Side-chain replacements in a minibinder against a C_GCAxxG_C_C family protein

We start with a helical, 65-residue minibinder that lays its second and third helices against the target, a C_GCAxxG_C_C family protein from Synergistota. Every structure and effect on binding here is a computed estimate, presumably reasonable but never measured.

The target: MLVDKAMRYYLLEDMNCAESVLYAANDEYGLELDRAGLKTMAGFGGGMSIETTCCGALSGAIAAISVRFTKTKAHENPEVREICKDFLNGFVARHGEINCAPLKDLYRDERSRCLPVIEMAAEELERIMKDHERGAKG

The starting binder: DVEDELDKMLDELYASPDPNAKDLAEIFKQLVEAYKKSKGNTKKRKRLARIIRRVFRFFIRRLNK

Computed backbone of the complex, before any changes:
């Protein structure tokens, strides 16, 4: 399951929150990302490295949605934007925050880091992937 | 009792002879403390308990190798 894979990457593979979600989605949904594609997430952890912006776990989820639902490019696949909106609006509706600093204030600890946020983001991504699976691009 | 269950899991992690066991137990301990601090927030408690049980399975499998 996606949630278990994301949590394993975060806890046992020493990955940041963005890497954890994208690597897990790559495995779960067969996105066929190569190492270069997966490495793009390295800088998105910690709110794009400056903490005042979007949570890295959500950035990883948006990357997974982008890969799964884009055949060519964003403007030829306008449904990708709507799927991302569904994901982010759903996350905000359930959890109230999307930016790194407020989520860290609610959930982060010294050793467990942001594990609850990883679980929350992966759970929402799993819902979105199921809701939109007929539109998935190969 | 859920708190007793989680405390027993933590004790099991500390009892492991694996050289990595203390580091994993310290991570687990913080999650258990967060669970205890969430008393009165039913939604958060249920989520934390689910997370902690999953983490226990990951850690105990790693320590038994």
């Amino acid at each position: 399951m996606l949630v278990d894979k994301a949590m394993r990457y975060y806890l046992l593979e020493d990955m940041n929150c963005a890497e954890s979600v994208l690597y897990a989605a790559n495995d779960e949904y067969g996105l066929e990302l190569d190492r270069a594609g997966l490495k793009t997430m390295a800088g998105f952890g910690g709110g794009m490295s400056i903490e005042t912006t979007c949570c890295g776990a959500l950035s990883g989820a948006i990357a997974a949605i982008s890969v799964r639902f884009t055949k060519t490019k964003a403007h030829e696949n306008p449904e990708v934007r709507e799927i991302c909106k569904d994901f982010l609006n759903g996350f905000v509706a359930r959890h109230g925050e999307i930016n790194c600093a407020p989520l860290k204030d609610l959930y982060r600890d010294e050793r467990s880091r942001c594990l609850p946020v990883i679980e929350m983001a992966a759970e929402e991504l799993e819902r979105i992937m199921k809701d939109h699976e007929r539109g998935a691009k190969g | 009792d859920v708190e007793d269950e989680l405390d027993k899991m933590l004790d099991e992690l500390y009892a492991s002879p694996d050289p990595n066991a203390k580091d994993l137990a310290e991570i687990f301990k913080q999650l258990v403390e967060a669970y205890k601090k969430s008393k009165g927030n039913t939604k958060k408690r249920k989520r934390l308990a689910r997370i902690i049980r999953r983490v226990f399975r990951f850690f105990i499998r790693r320590l038994n190798k």

On binder helix 2, E26, I27, Q30 and L31 meet the target loop running from D109 to S112. On helix 3, R47, R50 and R54 form salt bridges with the target's acidic patch, E119 and E123. Farther along, binder V55, F58 and F59 rest on the target helix carrying D4, M7, R8, L11 and L12.

Our first replacement is F58I, in helix 3, and the predicted outcome for binding is an improvement. Phenylalanine lies against target D4, M7 and R8, whereas isoleucine here touches only D4. The pose shifts, bringing binder L24 onto target L12, so the smaller side chain may let the helices settle better. This mutant becomes the working design.

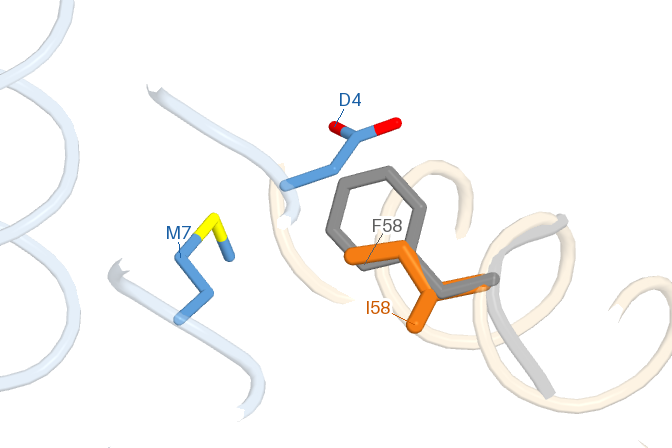
F58I near target D4 and M7, with the old binder laid onto the new pose, the old side chain gray, the new one orange and target residues blue. Throughout, dashed lines are the polar contacts of just the one model drawn; the text goes by what most predictions agree on, which may be fewer bonds.

Predicted affinity after R50Y/R62H stands about level with that of the working design. In helix 3, tyrosine 50 trades a salt bridge to target E119 for packing against it, and histidine 62 leaves target L12 to hydrogen-bond with R8. Binder R47 picks up a bridge to E119 while R54 loses its bridges. Gains and losses may cancel, and we keep neither replacement.

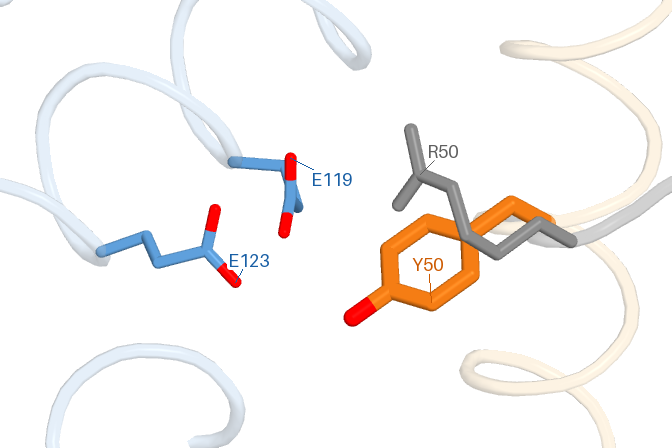
R50Y beside target E119 and E123.

Next comes R50Y alone, predicted to bind far more loosely than the working design. The arginine that pairs with target E119 is gone, and the binder cannot be placed reliably. Histidine 62 apparently offsets this replacement in the previous mutant, though the contacts do not establish how.

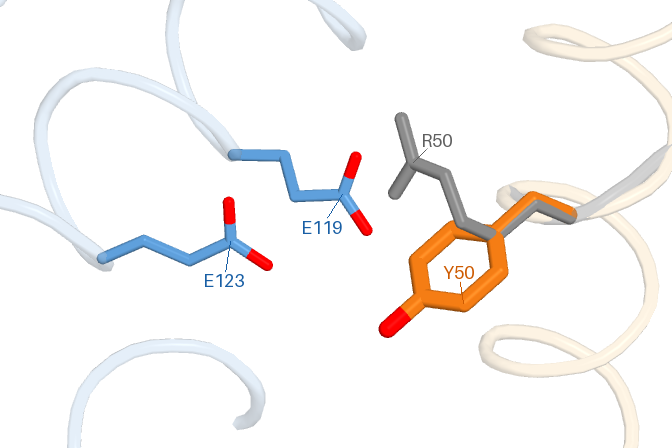
R50Y laid onto the earlier design's pose, near target E119 and E123.

Modelled binding after L24I/L31A deteriorates sharply. These helix 2 leucines touch the target, L24 at L12 and L31 at S112 and L115, and the mutant has no dependable pose. Lost hydrophobic packing is plausible, but we cannot single out either replacement.

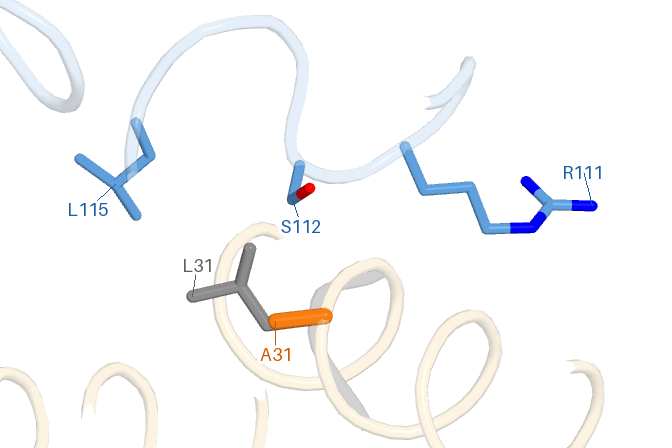
L31A laid onto the earlier design's pose, near target R111, S112 and L115.

What I27V/Q30F/R47Q/F59L produces is much weaker predicted binding. In the working design, I27 grazes target L11 and L12, F59 rests against both, Q30 hydrogen-bonds to target R111, and R47 leans on target Y107. With both helices altered and no trustworthy placement, the cause stays open.

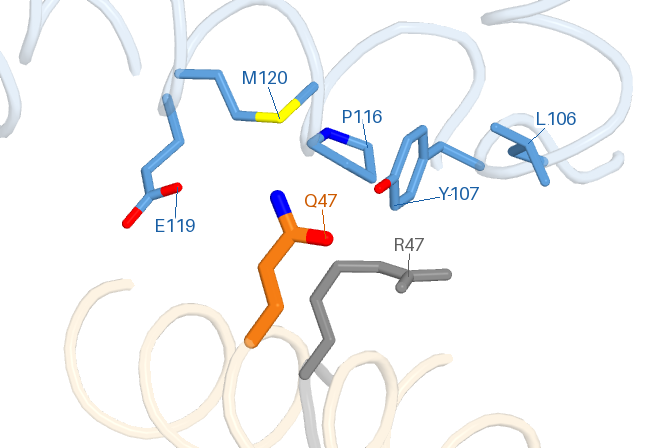
R47Q among target Y107, P116, E119 and M120.

Should the binder carry Q30Y/R50H, its affinity is expected to fall. Tyrosine 30 lies against target R111 without glutamine's hydrogen bond, and histidine 50 hydrogen-bonds to target E119 and E123 in place of arginine's salt bridge to E119. Either exchange could be costly on such a charged surface.

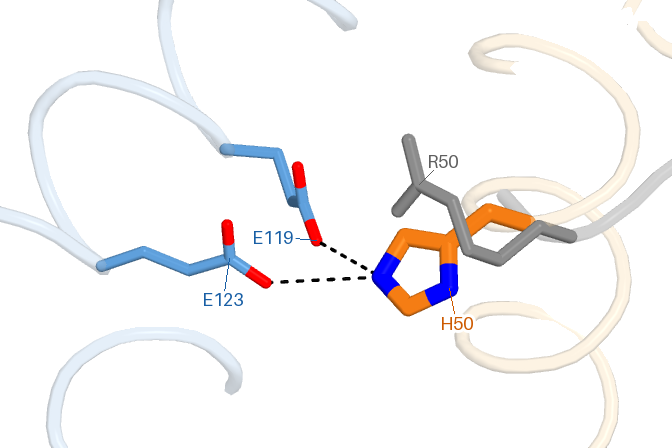
R50H beside target E119 and E123.

We turn to L48I/R50T, in helix 3, and the computed outcome is a steep decline. Binder L48 only brushes target D109 and S112, while R50 bridges to E119. No convincing pose emerges. Short, neutral threonine cannot make that bridge, although the branched isoleucine may also contribute.

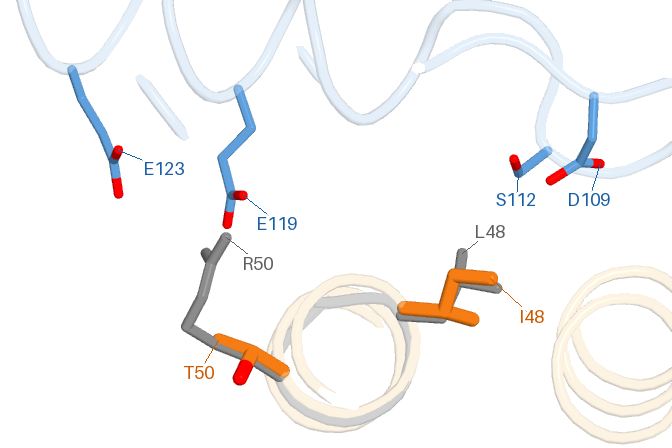
L48I/R50T laid onto the earlier design's pose, with target D109, S112, E119 and E123.

Predicted affinity after N20K/Q30E/A34K/K65Q stands far above that of the working design. Where glutamine 30 hydrogen-bonds to target R111, glutamate bonds to the backbone of E110, R111 and S112, and to the S112 side chain. A carboxylate suits a loop offering backbone NH groups, which may outweigh the nearby negative charges of target D109 and E110. Alanine 34 touches target R111, whereas lysine forms a salt bridge with D109 and a hydrogen bond to the Y107 backbone. Binder positions 20 and 65 make no lasting contact before or after, so 30 and 34 are the likelier contributors, though neither is isolated. All four replacements join the working design.

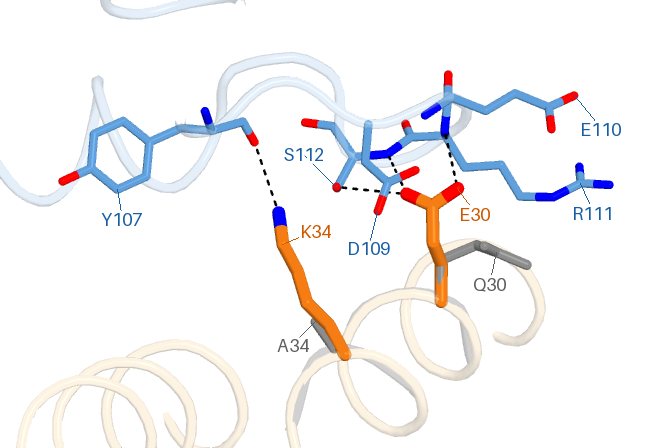
Q30E/A34K with target Y107 and D109 to S112, the old binder laid onto the new pose.

Next comes I51R/R62Y, predicted to bind more tightly than the working design. In helix 3, arginine 51 keeps isoleucine's packing against target L115, P116 and E119 and adds a salt bridge to E119. Its long stem and charged tip seem suited to this boundary between hydrophobic and acidic surface. Tyrosine 62, like the arginine it replaces, touches target L12. We carry both forward without knowing their separate shares.

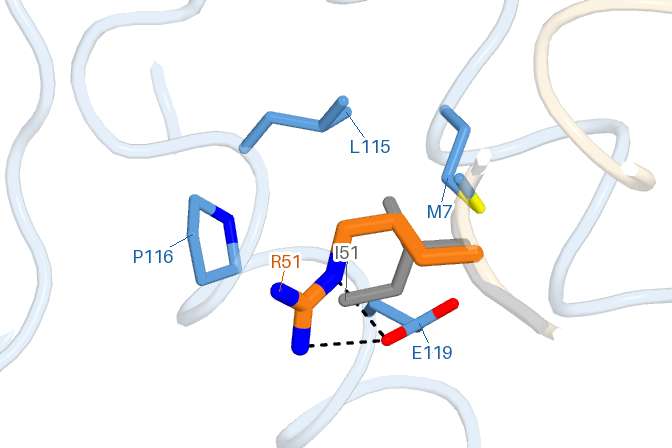
I51R among target M7, L115, P116 and E119.

Modelled binding after E30L/K34W/R51L/I58L deteriorates greatly, and the binder's position becomes uncertain. These replacements remove the groups that hydrogen-bond to the target loop and pair with target D109 and E119, and they reshape binder position 58. Hydrophobic bulk is presumably a poor substitute for those polar contacts.

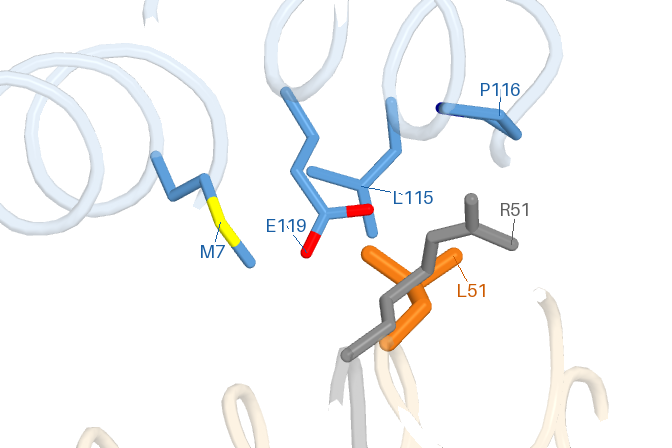
R51L among target M7, L115, P116 and E119.

What D11E/Y14R/I27V/K43E produces is essentially unaltered predicted binding. Binder positions 11 and 14, in helix 1, and 43, in helix 3, have no persistent partner on the target either way. Valine 27 touches target S112 just as isoleucine does. The working design stays as it is.

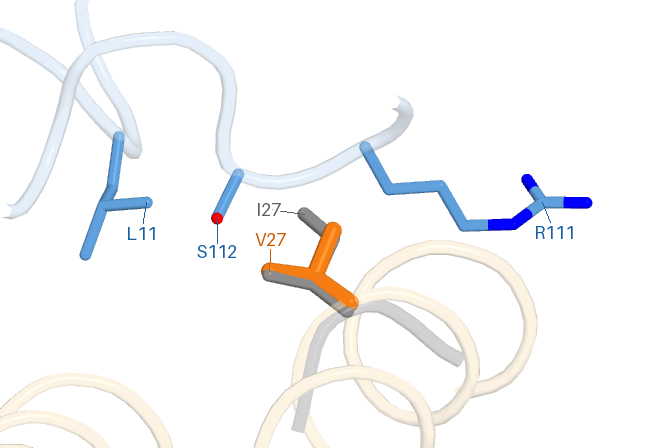
I27V near target L11, R111 and S112.

Should the binder carry E30R, its affinity is expected to drop. Arginine merely rests against target R111, and glutamate's hydrogen bonds to the loop disappear. A positive charge might look attractive beside target D109 and E110, but accepting hydrogen bonds appears to matter more.

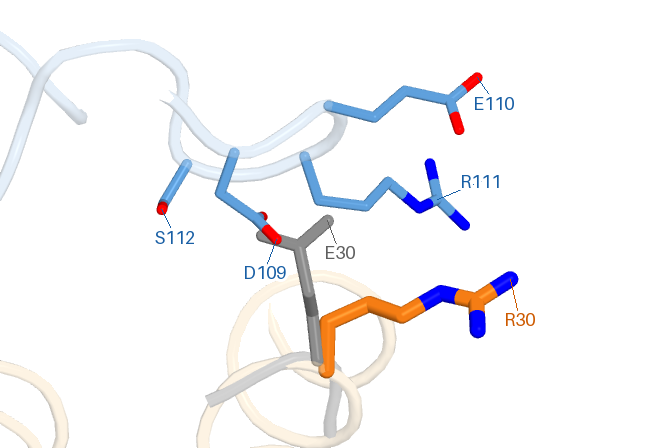
E30R beside target D109, E110, R111 and S112.

The next mutant is E26R/E30K/R54S/R57F, and the predicted outcome is a large decline. Arginine 26 still touches target R111, while lysine 30 meets the loop without its hydrogen bonds. Serine 54 gives up salt bridges to target E119 and E123 and only skims D4 and M7. Phenylalanine 57 loses the bridge to target D4. The losses on both helices probably add up.

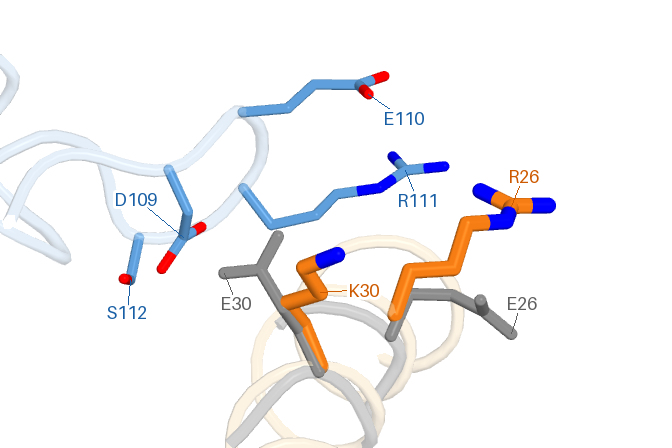
E26R/E30K beside target D109, E110, R111 and S112.

Computed affinity after E30K alone stands below that of the working design. Like arginine, lysine touches only target R111 and loses the loop hydrogen bonds. The drop is smaller than in the previous mutant, suggesting that its other replacements together do further harm.

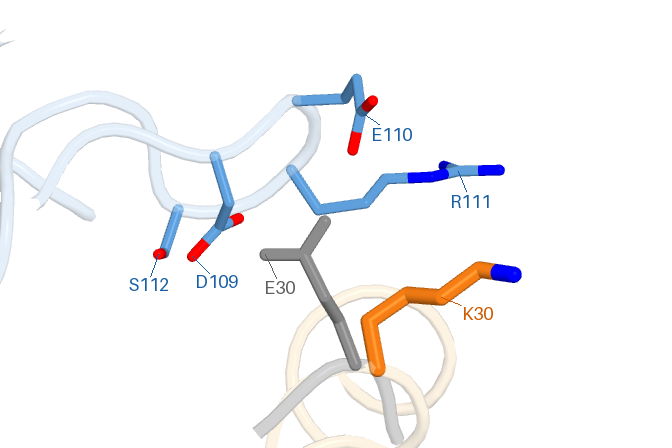
E30K beside target D109, E110, R111 and S112.

Now comes I27T, in helix 2, predicted to be about indistinguishable from the working design. Threonine keeps the contact with target S112 and adds one with R111, which also gains a salt bridge from binder D23. These additions bring no evident benefit, and we keep isoleucine.

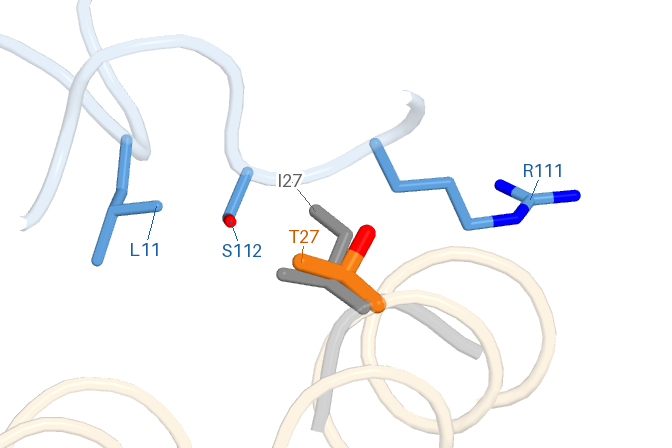
I27T near target L11, R111 and S112.

Modelled binding after L13M/E26D/I27V/I58V deteriorates. Binder position 13 stays out of steady contact, the shorter aspartate 26 scarcely reaches target R111, and valine 27 adds target L11 and R111 to its contact with S112. Isoleucine 58, which in the working design now spans target D4, M7, R8 and L12, gives way to a valine reaching only R8 and L12. Binder V55 and F59 also lose their hold on the target's leucines, so thinner packing there may explain the decline.

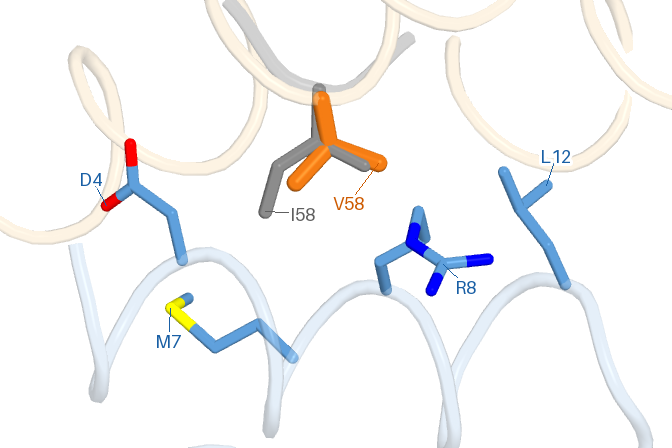
I58V among target D4, M7, R8 and L12.

The best design overall carries N20K/Q30E/A34K/I51R/F58I/R62Y/K65Q and is predicted to bind far better than the starting one, with a confidently modelled interface.

Its sequence: DVEDELDKMLDELYASPDPKAKDLAEIFKELVEKYKKSKGNTKKRKRLARRIRRVFRIFIRYLNQ

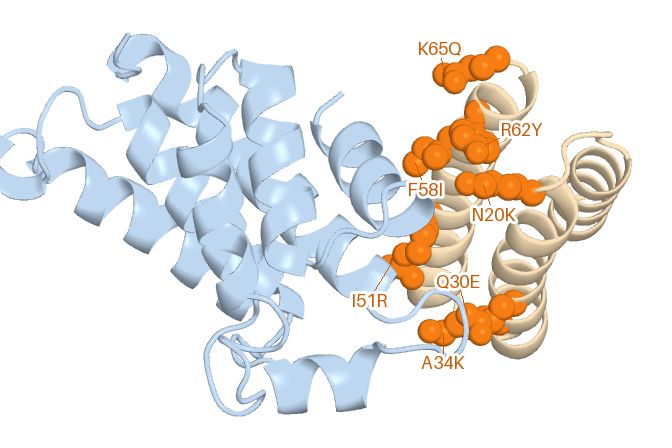
The final complex, with the target pale blue, the binder pale orange and side chains that differ from the start as orange spheres.

So what does this target want? At its D109 to S112 loop, the predictions favor a glutamate at binder position 30 to accept hydrogen bonds, accompanied by a lysine at 34 to pair with target D109. Facing target E119 and E123, they favor arginines at binder positions 47, 50, 51 and 54, with another at 57 for target D4. Against the target helix bearing L11 and L12, they favor hydrophobic packing from binder L24, V55, I58, F59 and Y62, with isoleucine preferred over phenylalanine at 58. Much of this rests on replacements made together.

Binder position 27 appears to tolerate valine or threonine. The predictions argue against a positive charge at 30, against casually giving up arginine 50, and against sets of replacements that thin the hydrophobic packing or trade charged contacts for nonpolar bulk.